An arginine on a loop of the target offered a binder several things to hold: a positive tip, a long aliphatic stem and a stretch of backbone. It belonged to a surface-adhesin E family protein from Stenotrophomonas maltophilia, and the binder was a 73-residue minibinder. Every structure here was modelled, and every verdict on binding was computed from those models rather than measured.

This was the target: MKRMFFLLIAVAPAMAIAAGDDSRWLSIGRSPSGIETSVDKETVVRSGGNVTVWLRFTNGGKPLPRGDARVTEHKARIRYSCEAMTATYLSQSMHDNKGEYISGGPLSSVDAISPDSVNESVWRLFCTNP

And this was the starting binder: SEEEARKLSPEQRRRVARAIGERLFVRIAASGAAELLLALIRAAERGDPDAFAEAFSKLVERFGFRLEDYLEQ

Here is the predicted structure of the unmutated complex.
Amino acid sequence: MKRMFFLLIAVAPAMAIAAGDDSRWLSIGRSPSGIETSVDKETVVRSGGNVTVWLRFTNGGKPLPRGDARVTEHKARIRYSCEAMTATYLSQSMHDNKGEYISGGPLSSVDAISPDSVNESVWRLFCTNP
Amino acid sequence: SEEEARKLSPEQRRRVARAIGERLFVRIAASGAAELLLALIRAAERGDPDAFAEAFSKLVERFGFRLEDYLEQ
């Protein structure tokens, strides 16, 4: 007798439930008031002496201090000129505690990198190459 | 100026604090001044014109914006 039915056991794929999204977000510091800044390791772009990154500002799940109590997460795309030591703010997005988009848009300002700032920490992380 | 910020009404101070937070949060936070923004917002919420004016003056000194630009937005 020449046929065996393989019983297909329906193995549901084990859905890996991510415990959070912190694997791509590298924390680079926390302010005395509790605002944590993280950089997205997966979207770093290096070009022509510039480093462009996404930063994320959070407050331990609480609203950020900016007037809209729904906003618990503020992301910004910033270009750092390594030689000129400037930060160019390119765009932002704001999200609630479920990660849902609330608002955002382009930015167009530039700052010199201040000592002991978040910008300096990011610049040191990506621009210094001993 | 600090004096102009102190003379605002309680409603005007709350509106200014919200506008600064909405428009300048990334610059302020990335520059390491988030505590000043928090102080401004708290002073506006509790109706403390002296604390508001002090925080506002420090933010203007660091970021160079004008009060007029945040009263009408």

That arginine was Arg66. The binder's second helix ran past it and across the target's strands at Phe57, His74 and Tyr89, while its third helix met Pro65 and the turn around Ser33. Each trial edited the parent, meaning the best design up to that point.

The first trial was A30D, and predicted affinity fell sharply. The binder's Ala30, in the second helix, had made backbone hydrogen bonds with the target's Val118 and Asn119. With aspartate, no reliable pose emerged. A carboxylate was probably hard to bury so near the target's aromatic rings.

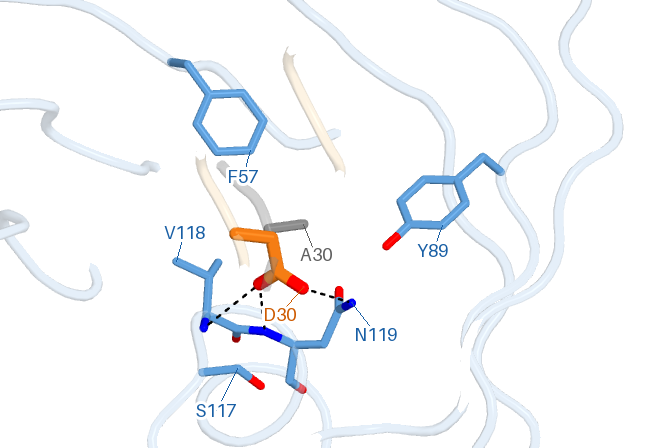
A30D beside the target's Phe57, Tyr89, Val118 and Asn119, with the old side chain gray, the new one orange and target residues blue. The close-ups each come from a single predicted structure, whose polar contacts are dashed; the text counts only contacts that most of the models share.

For predicted binding, E22Q was neutral. Glu22, earlier in that helix, had only grazed the target's Arg66 and Gln92. Glutamine made a backbone hydrogen bond to Arg66, but the parent stayed.

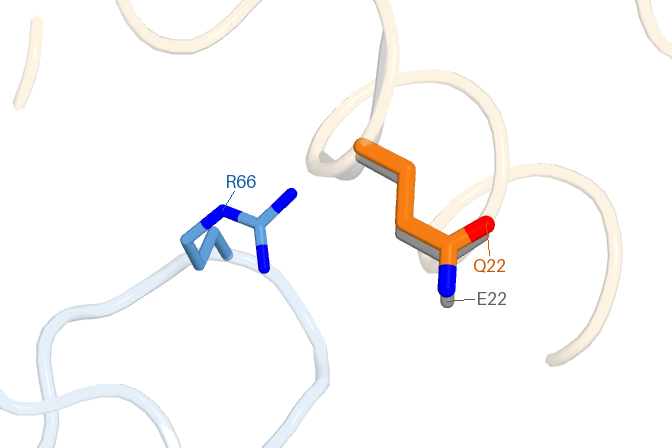
E22Q with the target's Arg66.

Taken on its own, F25D appeared to disfavor binding strongly in the model. The binder's Phe25 had nestled among the target's Phe57, Leu64, Pro65, Arg66 and His74. The aspartate variant found no convincing placement, presumably because a small charged group could not fill that largely nonpolar pocket.

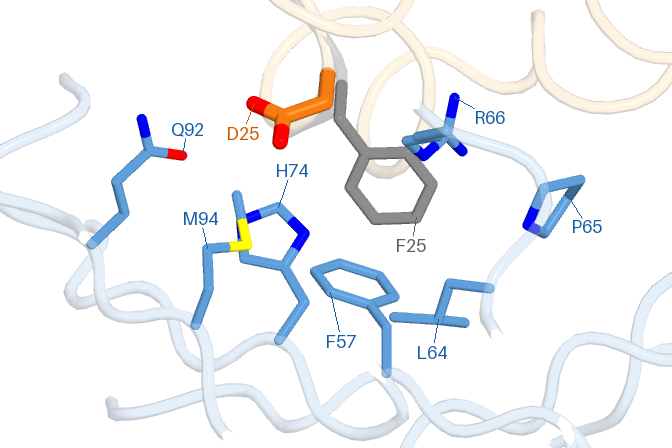
F25D among the target's Phe57, Leu64, Pro65, Arg66 and His74.

In predicted binding, G32W was a step backward from the parent. Gly32, in the binder's loop between the two helices, had just brushed the target's Ser117. Tryptophan lay against that residue and the target's Gly29, Arg30, Ser31 and Val118. The added contacts did not explain the loss; perhaps the loop needed glycine's flexibility.

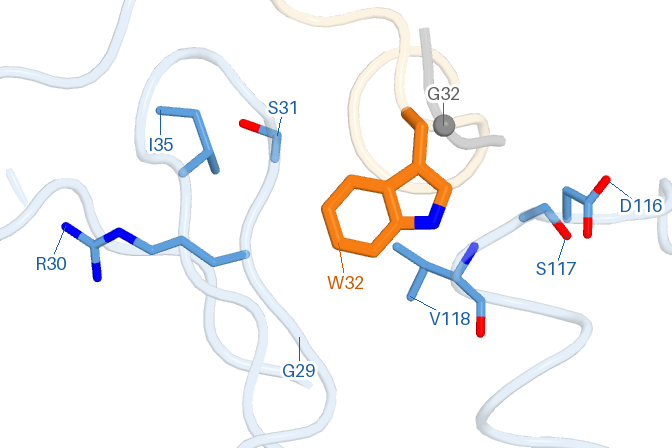
G32W near the target's Arg30, Ser31, Ser117 and Val118.

With V26Y/E35N, affinity was expected to stay put, and the parent was retained. The binder's Val26 had rested on His74, Ala76 and Tyr89; tyrosine kept Tyr89, reached Leu107 and hydrogen-bonded to Ser109. In the third helix, Glu35 had hydrogen-bonded to the target's Ser31 and Ser33 and leaned on Pro32, whereas the shorter asparagine hardly reached Ser33. A gain and a loss may have cancelled.

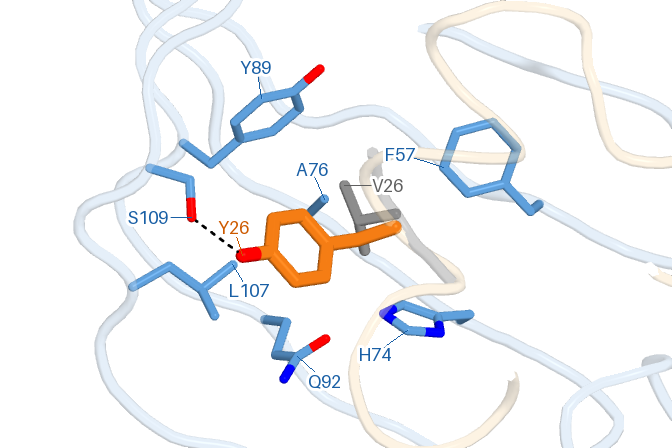
V26Y with the target's His74, Ala76, Tyr89, Leu107 and Ser109.

G21Q/L38Y was also computed to be neutral. Gly21, in the second helix, had scarcely met the target's Arg66; glutamine lay along it and hydrogen-bonded to the backbone of Pro65 and Gly67. Tyr38, in the third helix, covered Pro65 as leucine had. Meanwhile the binder's Phe25 lost Leu64 and Arg66, possibly offsetting the new bonds. Neither edit was kept.

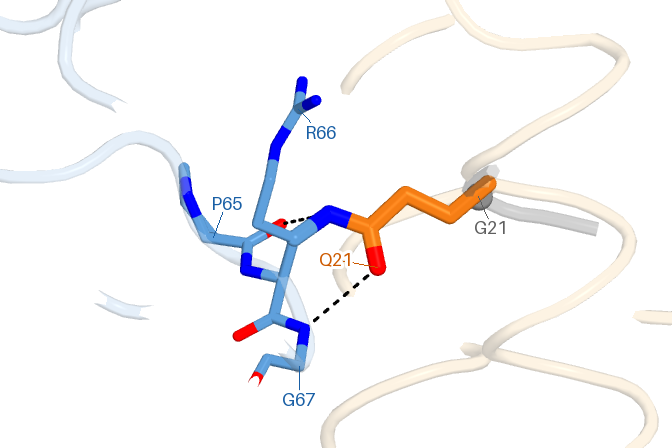
G21Q beside the target's Pro65, Arg66 and Gly67.

By itself, I41V appeared to leave predicted binding unchanged. Ile41, in the third helix, had touched the target's Pro65 and Arg66. Valine kept only Arg66, and the binder's Phe25 also slipped off Pro65. That trimming seemed tolerable, but isoleucine remained.

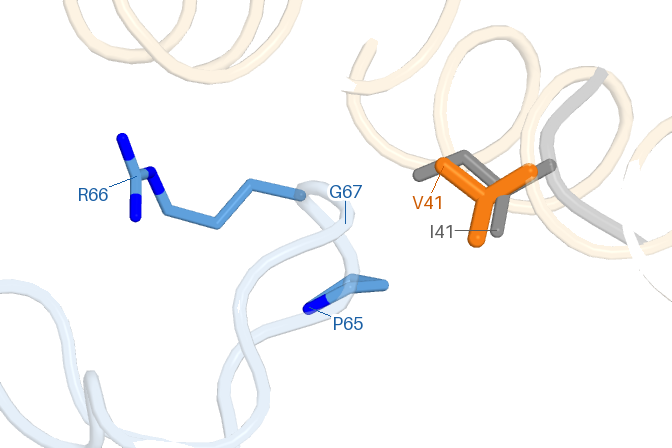
I41V beside the target's Pro65, Arg66 and Gly67.

R18E/F25W was a predicted setback relative to the parent. Arg18, in the second helix, had skimmed the target's Arg66 and Gly67, and glutamate made no lasting contact. Trp25 held most of phenylalanine's partners but lost the target's Phe57. The larger ring may have fitted poorly, though either edit could have been responsible.

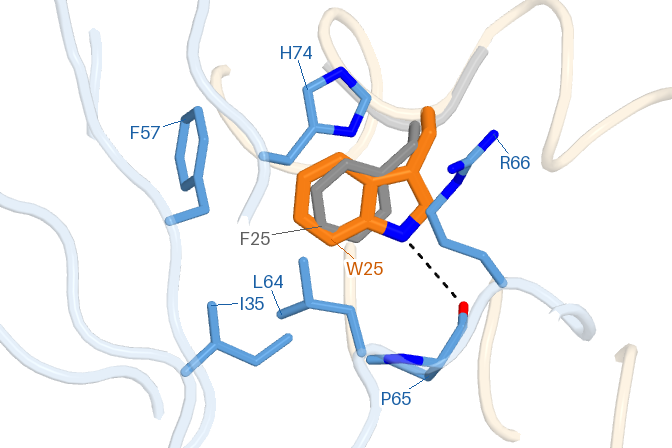
F25W among the target's Phe57, Leu64, Pro65, Arg66 and His74.

With R18D/R27Q, affinity was expected to decrease. Asp18 settled against the target's Gly67, which arginine had merely grazed. Arg27, in the second helix, had lain on Tyr89 and formed a salt bridge with Asp111; glutamine kept both partners, with a hydrogen bond replacing the bridge. Removing these positive charges without adding much packing may have been the cost.

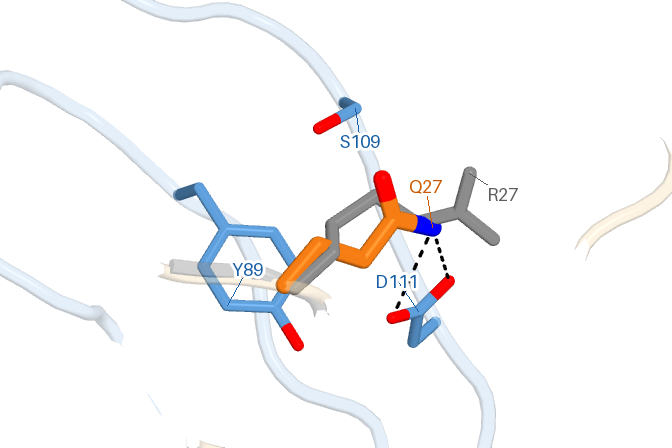
R27Q with the target's Tyr89, Ser109 and Asp111.

For modelled binding, R27H/A30H was severely detrimental. His27 stayed on the target's Tyr89 and traded the salt bridge for hydrogen bonds to Ser109 and Asp111. His30 kept alanine's backbone bonds and pressed against Phe57, Ile78 and Tyr89, while the binder's Val26 lost Ala76. The contacts gave no clear cause, though a bulky polar ring at 30 may have been crowded.

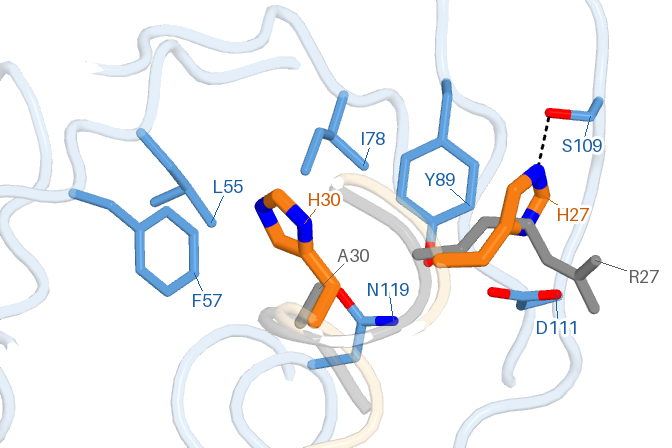
R27H/A30H with the target's Phe57, Ile78, Tyr89, Ser109 and Asp111.

Taken together, V26N/E35M appeared to disfavor binding heavily, and the model gave no trustworthy pose. Asparagine put a polar amide where valine had met the target's Ala76 and Tyr89, and methionine could not reproduce glutamate's bonds to the target's serines. Since Glu35 had been replaced before without a net loss, I would suspect position 26, but the edits were not separated.

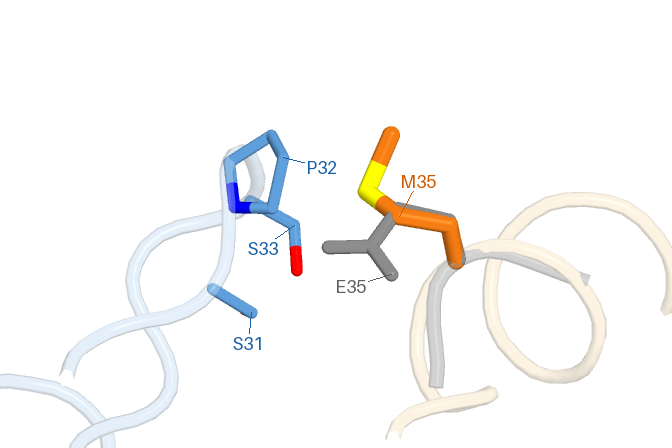
E35M, laid onto the parent's pose, by the target's Ser31, Pro32 and Ser33.

A29D/E35Y was a long step backward in predicted binding, again without a dependable pose. Ala29, in the second helix, had sat against the target's Phe57, probably an unwelcoming place for a charge. Tyrosine also replaced the carboxylate that had bonded to the target's Ser31 and Ser33, so the blame could have been shared.

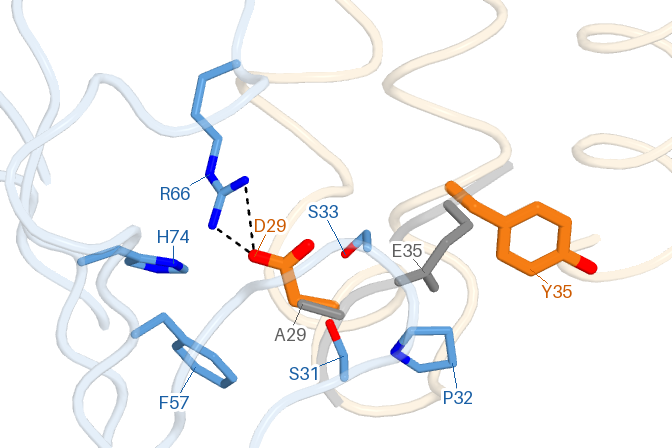
A29D/E35Y with the target's Phe57, Ser31, Pro32 and Ser33.

With R27Y/A30T, affinity was expected to increase, and this design became the parent. Tyr27 gave up the salt bridge to the target's Asp111, lay against Tyr89 and Ser109, and hydrogen-bonded to Ser109. Thr30 preserved the backbone bonds to Val118 and Asn119, nestled against Phe57 and Tyr89, and hydrogen-bonded to Tyr89. Small and uncharged, threonine plausibly fitted where aspartate and histidine had not. The binder's Val26 lost His74 and Ala76 along the way, and the credit belonged to the pair.

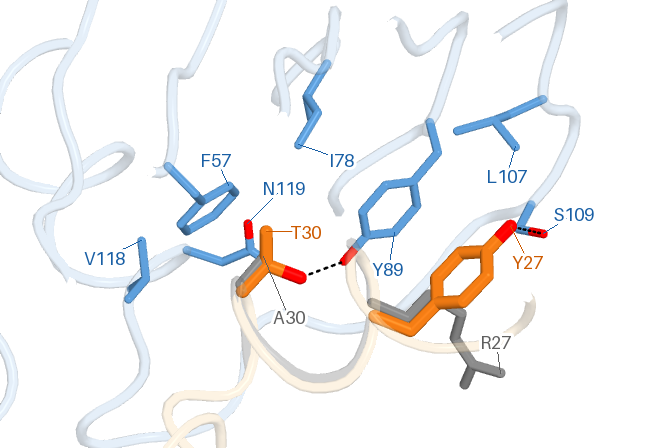
R27Y/A30T with the target's Phe57, Tyr89, Ser109, Val118 and Asn119.

For predicted binding, E22D was beneficial, and it too was carried forward. In the new parent, Glu22 had held the target's Arg66 through backbone hydrogen bonds. Aspartate kept such a bond, added a salt bridge to Arg66, rested on Gly67 and hydrogen-bonded to the backbone of Gly67 and Asp68. The shorter side chain apparently placed its charge better than glutamate had, something neutral glutamine could not offer.

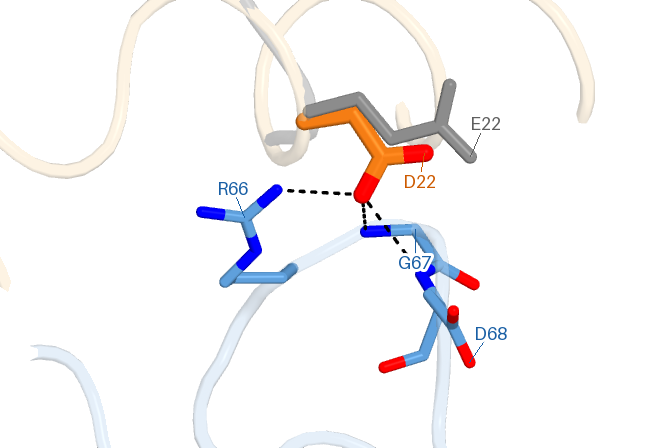
E22D with the target's Arg66, Gly67 and Asp68.

As a pair, S31Q/I41K appeared to disfavor binding in the model. The binder's Ser31, ending the second helix, had been in faint contact with the target's Ser117 and Val118; glutamine hydrogen-bonded to Asp111 and Ser114 instead. Lys41 kept isoleucine's contact with Pro65 and bonded to the backbone of Leu64, but lost Arg66, which both isoleucine and valine had touched. Repulsion between the positive charges was one possible cause.

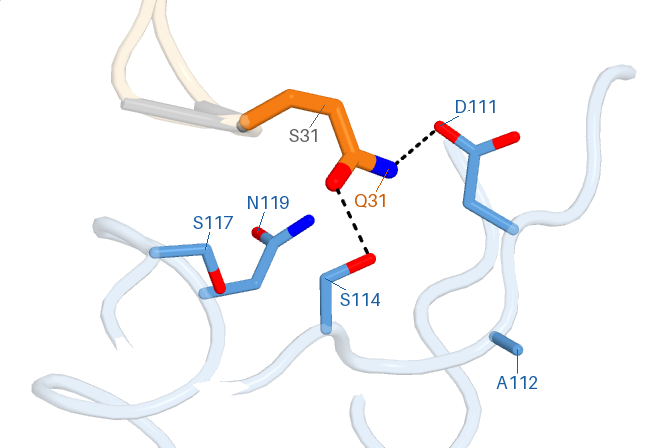
S31Q near the target's Asp111, Ser114 and Ser117.

In predicted binding, A34K fell far behind the parent. Ala34, early in the third helix, had only lightly touched the target's Ile35 and Pro65. With lysine, the model could not settle on a pose, suggesting little room there for a long, charged side chain.

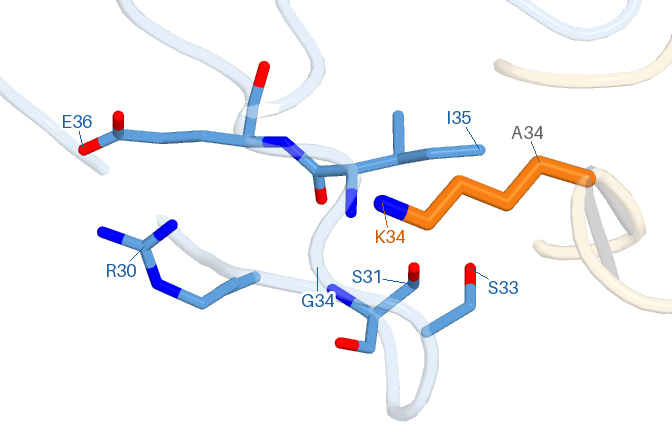
A34K, laid onto the parent's pose, near the target's Ser31, Ser33 and Ile35.

The best design therefore carried E22D/R27Y/A30T. It was predicted to bind better than the starting design, with a confidently modelled interface.

Its sequence was: SEEEARKLSPEQRRRVARAIGDRLFVYIATSGAAELLLALIRAAERGDPDAFAEAFSKLVERFGFRLEDYLEQ

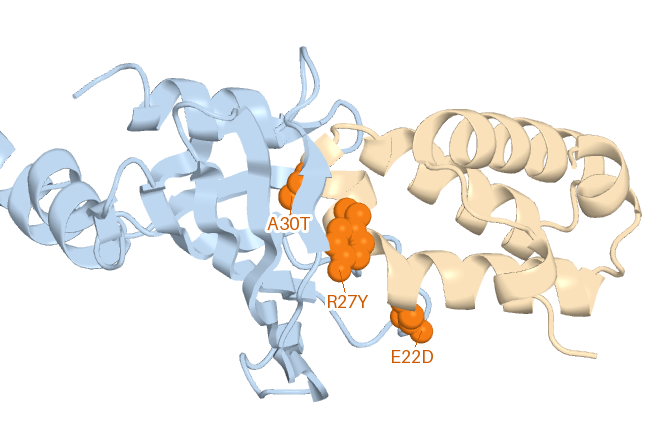
The final complex, with the target pale blue, the binder pale orange and the side chains that differed from the start as orange spheres.

So what did this target want? The predictions favored phenylalanine at binder position 25, between the target's Phe57 and the Arg66 loop, and a short acid at 22 to grip that loop. They favored tyrosine at 27 together with threonine at 30, both against Tyr89, with the backbone of 30 bonded to Val118 and Asn119. Around that core, the favored design kept valine at 26, alanine at 29, glutamate at 35 for the target's serines, and nonpolar residues at 37, 38 and 41 over Pro65.

They argued against aspartate at 25 or 30, tryptophan at 32 and lysine at 34. Less certainly, because these came only in pairs, they discouraged acids at 18 or 29, tryptophan at 25, asparagine at 26, histidine at 30 and lysine at 41. Extra contacts alone were not enough: the predictions favored side chains whose size and charge suited the spot.